Interviewer: The target is a Barstar family protein from an unclassified Kitasatospora.

Target sequence: MPDEPDVWSGTAPWIHRVDDGSATRPHWPLPPPGTCYVAHLDGARMRDSQGVFEEFARALRFPVHFGWNWAAFHECVRDLSWMPSRHYLVVVADAGQLLADEPDELKLFLGLMDGTGRSWSRRPDRPAVAFNLLLIR

Starting minibinder: MKIKNLEGYSEKDKKVIKKFKKLLDEAEKEGASEEDLRELAFELLMYFLFGSENPRPIEFNFEKDEKTGKYKLTLKKV

Folding the sequences together gives this model.
């Protein structure tokens, strides 16, 4: 029973993978003090890039002028000024389906998520914010 | 303990919340630590994240009101 994921981590790794049986057990660390924003995304709706954009835009309230491309996506997840929080957790259920129709884009997505966690952890002149992604297969 | 902002929850879910509130109130009355109370409140968050058919994002906060000494749980569906 290796390390359980710290889904509230302020340090790498910011992307966590678990099997569905383990996601319902309280072996997760407790959320730290301060507001936590927890979004549940459906991997079955995220089989391609458009589905990823739609699920994130819905769950993280991307602005109406969101550009529906990876550059705009990356900008929005690093901004989130419309829903300020000390901790963000994005949970993708059924993650085996995530970008299953565009497997090359999965690498891009994961790189963007890792960079997002890093960006939030290294804010100049502001308290660090935790941004984590949990993939439940 | 105060739990507010229940407008986004179904009647079935409100019954679950009511049961957990009783548990939290009893534990608080019996002197449970802040960490223990936060753990119990976290179980309610996990239930709605994974046990609900149509999960919505949740704003979660568990804090002590320093003025009253009572705990406040935010479990707002967004």
């Amino acid at each position: 029973m290796p390390d359980e994921p710290d889904v509230w981590s302020g340090t790498a790794p910011w992307i966590h993978r678990v099997d569905d049986g383990s996601a319902t057990r309280p072996h997760w660390p407790l959320p730290p003090p301060g507001t936590c924003y927890v979004a549940h995304l459906d991997g079955a709706r995220m089989r391609d890039s458009q589905g990823v954009f739609e699920e994130f835009a819905r769950a993280l309230r991307f602005p109406v002028h969101f550009g529906w491309n990876w550059a705009a996506f990356h900008e929005c997840v690093r901004d989130l000024s419309w829903m300020p929080s000390r901790h963000y957790l994005v949970v993708v259920a059924d993650a085996g389906q995530l970008l299953a129709d565009e497997p090359d884009e999965l690498k891009l997505f994961l790189g963007l998520m890792d960079g997002t966690g890093r960006s939030w952890s290294r804010r100049p002149d502001r308290p660090a914010v935790a941004f984590n992604l949990l993939l439940i297969r | 303990m105060k739990i507010k902002n229940l407008e986004g929850y179904s009647e079935k879910d409100k019954k679950v919340i009511k049961k957990f509130k009783k548990l939290l109130d009893e534990a608080e009355k019996e002197g449970a630590s802040e960490e223990d109370l936060r753990e119990l409140a976290f179980e309610l968050l996990m239930y709605f994240l994974f046990g609900s058919e149509n999960p919505r994002p949740i704003e979660f906060n568990f804090e002590k009101d320093e003025k009253t000494g009572k705990y406040k749980l935010t479990l707002k569906k967004v």

Designer: All structures and outcomes here come from prediction rather than measurement.

Interviewer: The first step is M46L, in the binder's second helix, where the methionine rests against the target's W28. What's the predicted verdict?

Designer: Favourable: modelled binding improves, and this becomes the parent sequence. Leucine keeps the W28 contact, and the binder's L49 now also reaches the target's W28 and H40. A shorter, less flexible hydrophobic side chain may let the helix settle more closely.

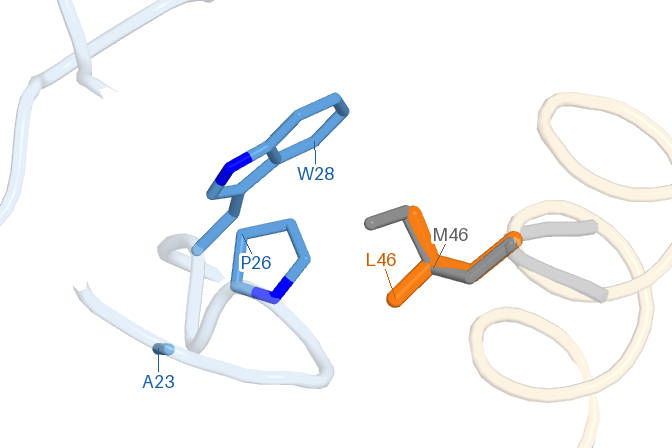
M46L near the target's A23, P26 and W28, with the old side chain gray, the new one orange and target residues blue. The close-ups each come from a single predicted structure, whose polar contacts are dashed; some don't hold up in repeat predictions, and the text doesn't count them.

Interviewer: Next come L45I and F60S. The binder's helical L45 grazes the target's V38. F60, in its second strand, lies against the target's P31 and C36 and makes a backbone hydrogen bond with C36. Is predicted binding diminished?

Designer: Yes, greatly, so both mutations are dropped. No reliable bound arrangement emerges. Serine removes the ring covering P31, and isoleucine suits a helix less well than leucine, but this pair can't separate those effects.

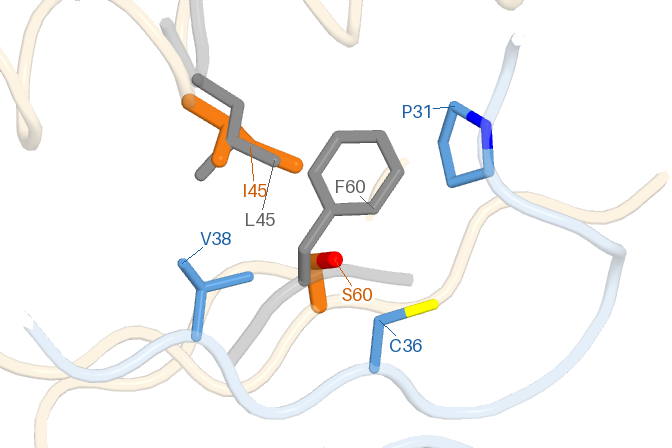
F60S and L45I, with the target's P31, C36 and V38.

Interviewer: Now that same F60 takes the mutation F60Y, along with K72I, at a third-strand position with no lasting target contact. Is this predicted to improve on the parent sequence?

Designer: Yes, an improvement, and both are carried forward. Tyrosine retains the P31 contact and the backbone bond to the target's C36, though it packs less on C36. I72 stays out of the interface. Keeping a ring against proline makes chemical sense, but the contacts don't explain the gain or assign it to either mutation.

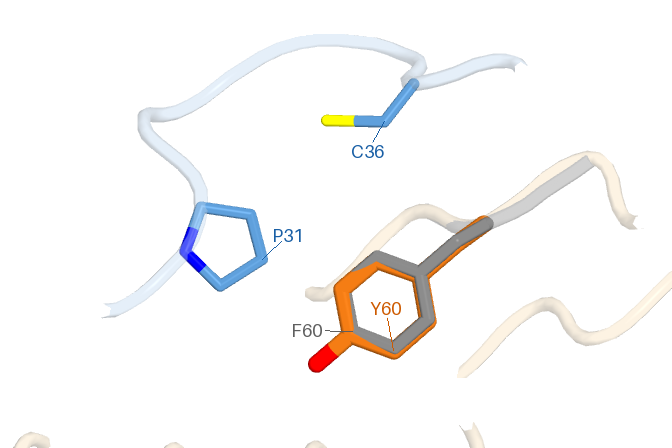
F60Y beside the target's P31 and C36.

Interviewer: Take L46H with P57L. The binder's L46 touches the target's W28, and P57, in the loop before the second strand, touches the target's Y37, A39 and A59. Is affinity expected to increase?

Designer: No, a decrease is expected, and the parent sequence stands. H46 keeps W28 and adds the target's R25, while L57 trades A59 for the target's M83. New hydrogen bonds join the binder's R56 to H40 and its E59 to Y37, but its F50 loses the target's H40 and its V78 loses Y37. Histidine's polarity or the loss of proline's rigidity could outweigh the added bonds.

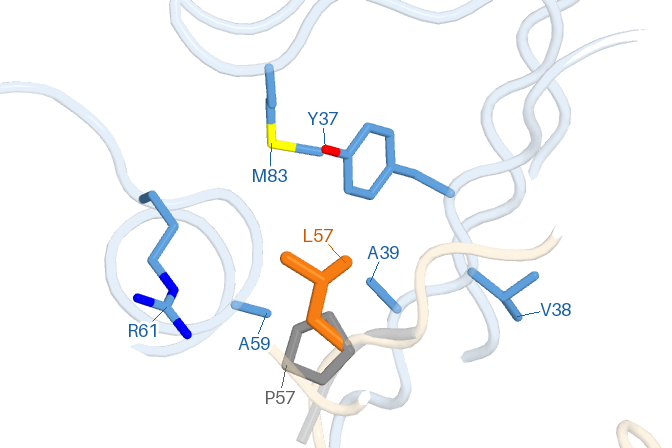
P57L among target residues including Y37, A39, A59 and M83.

Interviewer: What's the predicted verdict on F42L with Y60S? The binder's helical F42 contacts the target's W8, W28, L30 and P31, and Y60 covers P31 while its backbone pairs with C36.

Designer: Strongly unfavourable, with much weaker modelled binding, so neither is kept. The complex can't be placed with confidence. Both rings that meet P31 are gone, though either loss might be responsible.

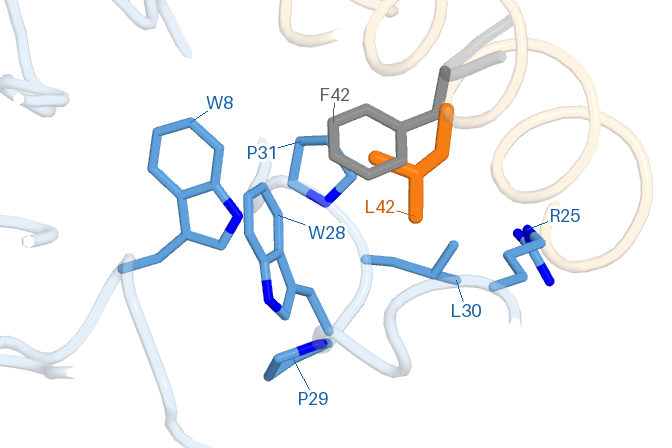
F42L with target residues including W8, W28, L30 and P31.

Interviewer: Then consider Y60S alone, replacing that tyrosine beside the target's P31 and C36. Is predicted binding diminished?

Designer: Yes, severely, and it is discarded. Again there is no dependable pose. Serine has the same backbone groups for bonding to C36, so the missing ring is the likely cause: it may anchor the strand against P31 or support the binder's fold. Serine here could account for both earlier failures that included it, leaving L45I and F42L unjudged.

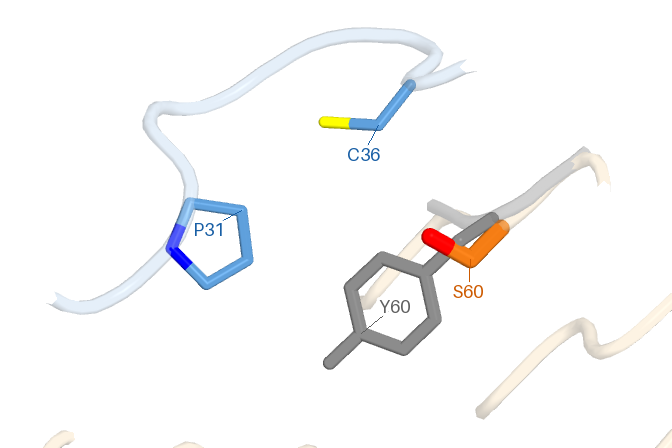
Y60S beside the target's P31 and C36.

Interviewer: The next step is E39D, in the binder's second helix, where glutamate leans on the target's L30. Is it predicted to beat the parent sequence?

Designer: No, it's a step backward, so glutamate stays. Aspartate only brushes L30, although the binder's Y60 picks up packing on the target's C36. With the charge unchanged, the likely cost is less nonpolar surface to offer the leucine, and perhaps aspartate's poorer fit in a helix.

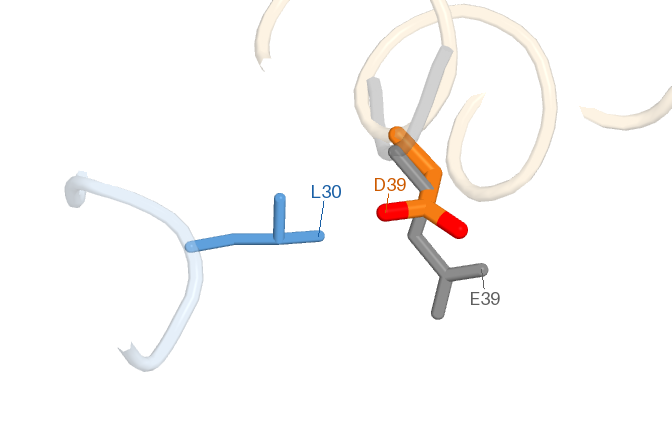
E39D next to the target's L30.

Interviewer: How about E35Y with I58W? The binder's helical E35 hardly reaches the target's L30, and I58, in the second strand, forms a backbone hydrogen bond with the target's V38. Is affinity expected to rise?

Designer: No, a large decrease is expected, and both are set aside. Y35 now lies against L30, W58 keeps the backbone bond, and the binder's F50 loses the target's P26. Those changes hardly explain such a drop. Tryptophan might crowd the strand, but its effect isn't isolated.

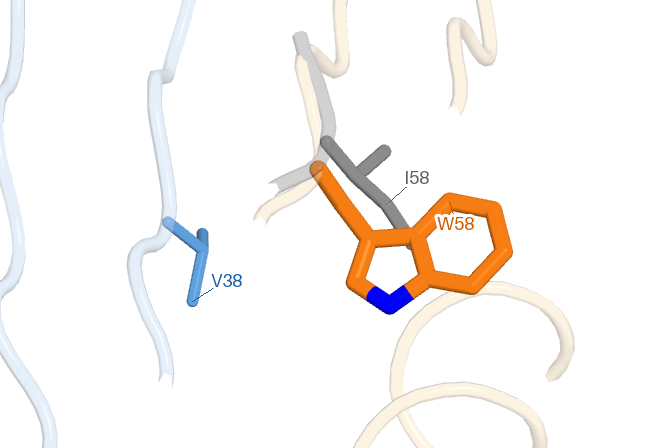
I58W beside the target's V38.

Interviewer: Next, L49W and I58F. The binder's helical L49 sits against the target's W28, V38 and H40, and I58 has that backbone bond to V38. What's the predicted verdict?

Designer: Very unfavourable: modelled binding is far weaker, and the parent sequence is unchanged. No credible complex appears. Both mutations add bulk near V38, so overcrowding is plausible, though either could be the cause.

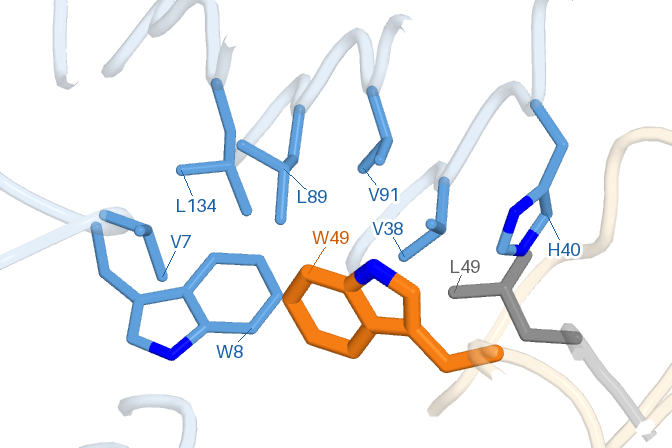
L49W among target residues including W8, V38, H40 and V91.

Interviewer: Now E39V with N54E. The binder's E39 rests on the target's L30, and N54, in a loop, just skims the target's R45. Is predicted binding diminished?

Designer: No, it is about the same, and the pair isn't adopted. Valine maintains the L30 contact, while the binder's F50 loses the target's P26. E54 forms no lasting contact, despite having the opposite charge to R45. Valine's nonpolar surface may stand in for glutamate's carbon chain.

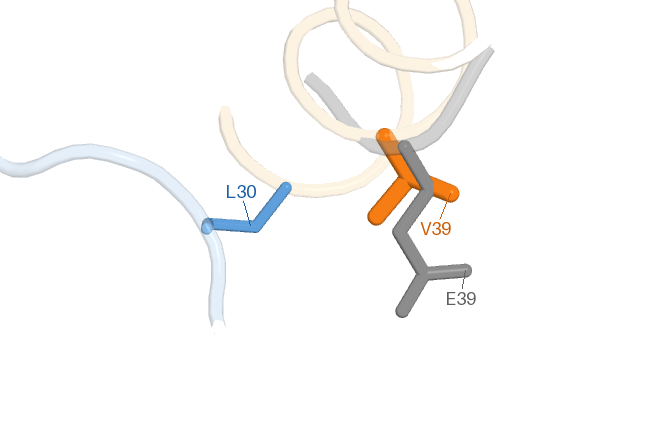
E39V next to the target's L30.

Interviewer: And E39I by itself, at that same contact with the target's L30? Is it predicted to be an improvement?

Designer: No, roughly equal, so the parent sequence keeps E39. Isoleucine also packs against L30, while the binder's Y60 gains the target's C36 and its F50 loses P26. Taken with valine and aspartate, this suggests that position 39 needs some nonpolar contact with L30 and can do without the charge.

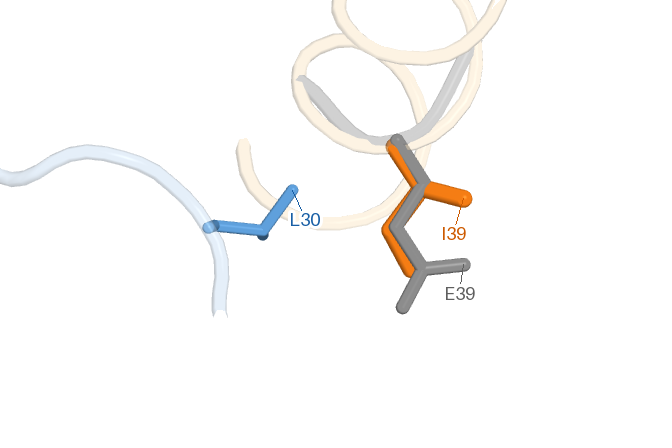
E39I next to the target's L30.

Interviewer: The binder's R38, in the same helix, only lightly touches the target's L30 and P31. Is R38Y expected to increase affinity?

Designer: No, a steep decrease is expected, and it isn't kept. The prediction finds no trustworthy pose. Arginine's slight contacts don't explain that. Perhaps a rigid ring can't fit where a flexible chain does, or the positive charge matters.

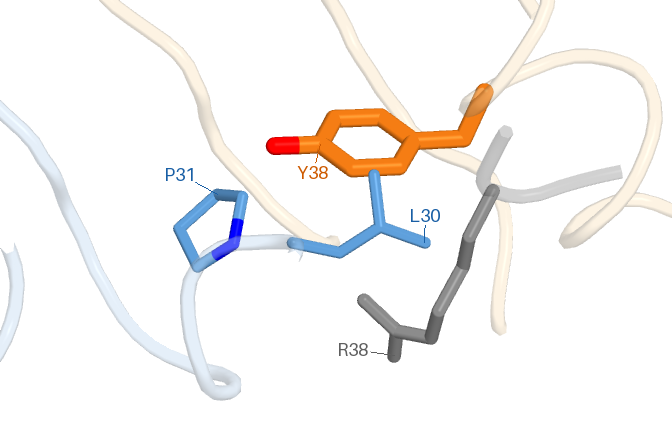
R38Y near the target's L30 and P31.

Interviewer: What's the predicted verdict on E59S? This glutamate, in the binder's second strand, lies against the target's T35.

Designer: Neutral. Modelled binding is essentially unchanged, and the parent sequence stays. Serine makes only glancing contact with the target's T35, C36 and Y37, so glutamate's charge and its T35 contact seem to contribute little.

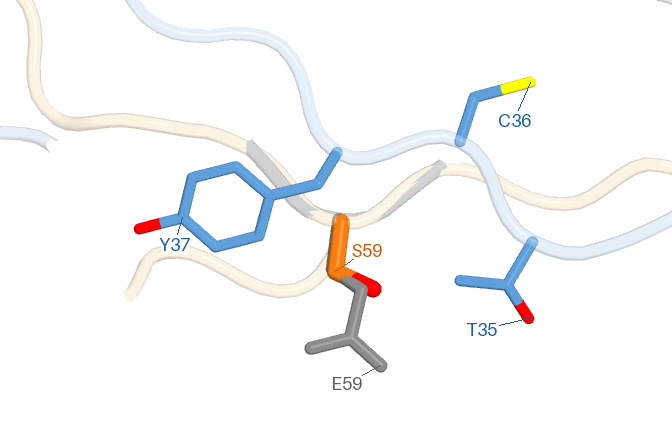
E59S alongside the target's T35, C36 and Y37.

Interviewer: Now F42L is paired with E59I. The binder's F42 touches the target's W8, W28, L30 and P31, and E59 touches T35. Is predicted binding diminished?

Designer: No, it is greatly enhanced, and this becomes the parent sequence. L42 keeps W28 and L30 but gives up W8 and P31. I59 packs against the target's Y37 instead of T35, the binder's Y60 gains C36, and its F50 loses P26. Isoleucine favours strands and offers Y37 a hydrophobic partner, while leucine may let the helix seat better. Neither is tested alone, so the credit belongs to the pair.

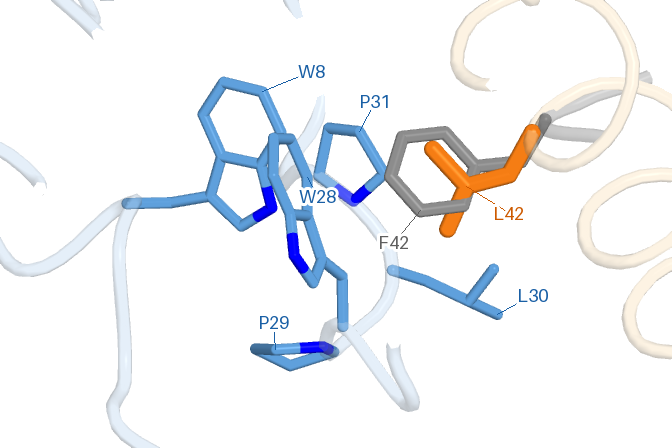
F42L with target residues including W8, W28, L30 and P31.

Interviewer: Consider R38D with E43K, both in the binder's second helix. In this parent sequence, R38 rests on the target's L30 and E43 forms a salt bridge with the target's R25. Is the variant predicted to be better?

Designer: No, it's a long step backward, and both are dropped. No convincing bound structure results. Lysine would put a positive charge opposite R25, and aspartate would lack arginine's reach toward L30. Either charge reversal could be enough.

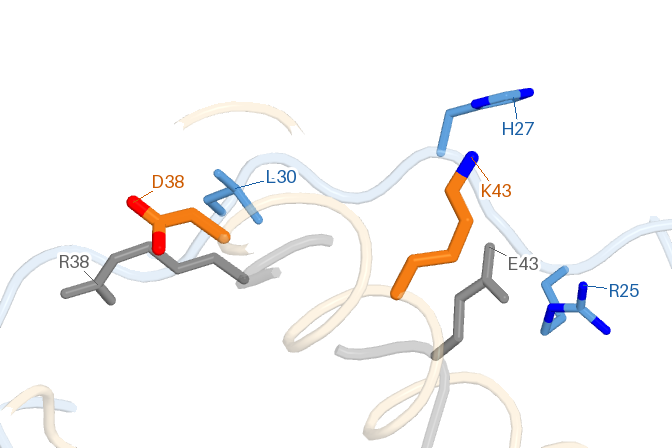
E43K and R38D, laid onto the parent sequence's pose, with the target's R25, H27 and L30.

Interviewer: Is L49D expected to increase affinity? That binder leucine nestles against the target's W28, V38 and H40.

Designer: No, a large decrease is expected, so leucine stays. Aspartate still touches H40 and hydrogen-bonds to it, but loses W28 and V38. The binder's F50 also loses the target's V91 while regaining P26. The new bond probably can't repay the lost hydrophobic packing and the cost of putting a charge there.

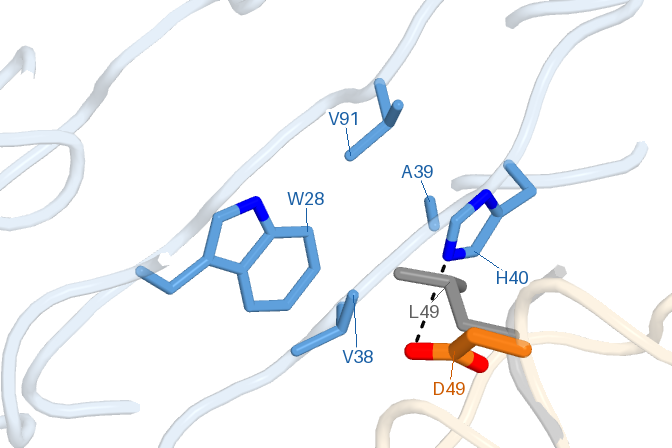
L49D among target residues including W28, V38, H40 and V91.

Interviewer: Which design comes out best overall?

Designer: The one carrying F42L, M46L, E59I, F60Y and K72I. It is predicted to bind far better than the start, with a confidently modelled interface.

Its sequence is: MKIKNLEGYSEKDKKVIKKFKKLLDEAEKEGASEEDLRELALELLLYFLFGSENPRPIIYNFEKDEKTGKYILTLKKV

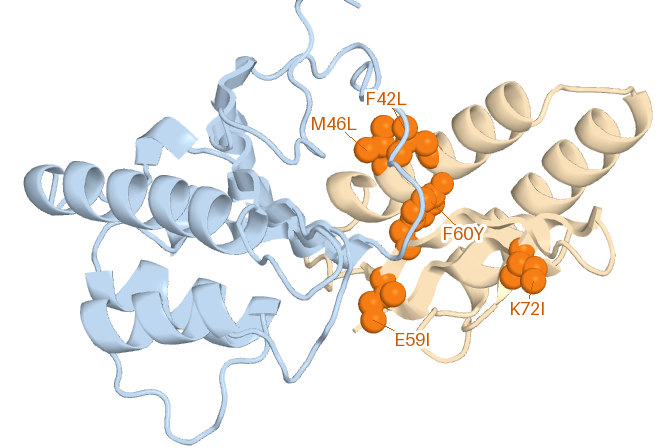
The whole final complex, with the target pale blue, the binder pale orange and side chains that differ from the start as orange spheres.

Interviewer: What does this target want from a binder?

Designer: The predictions favour a hydrophobic helix face beside a strand that pairs with the target's own. On the binder's helix, leucines at 42, 46 and 49 gather around the target's W28, and F50 reaches W28, H40, V91 and I136. At the edge, the best design keeps R38 against L30 and E43 opposite R25. Position 39 accepts glutamate, valine or isoleucine against L30.

On the binder's strand, I58 and Y60 make backbone bonds to the target's V38 and C36. Position 60 favours an aromatic ring over P31. Position 59 is more permissive, with isoleucine against Y37 in the best design, and P57 meets the target's Y37, A39 and A59.

The predictions argue against serine at binder position 60, aspartate at 39 or 49, and tyrosine at 38. Large rings at 49 or 58, charge reversals at 38 and 43, and L46H with P57L also fare poorly, though only combinations are tested. Added hydrogen bonds don't appear to make up for lost hydrophobic fit on this surface.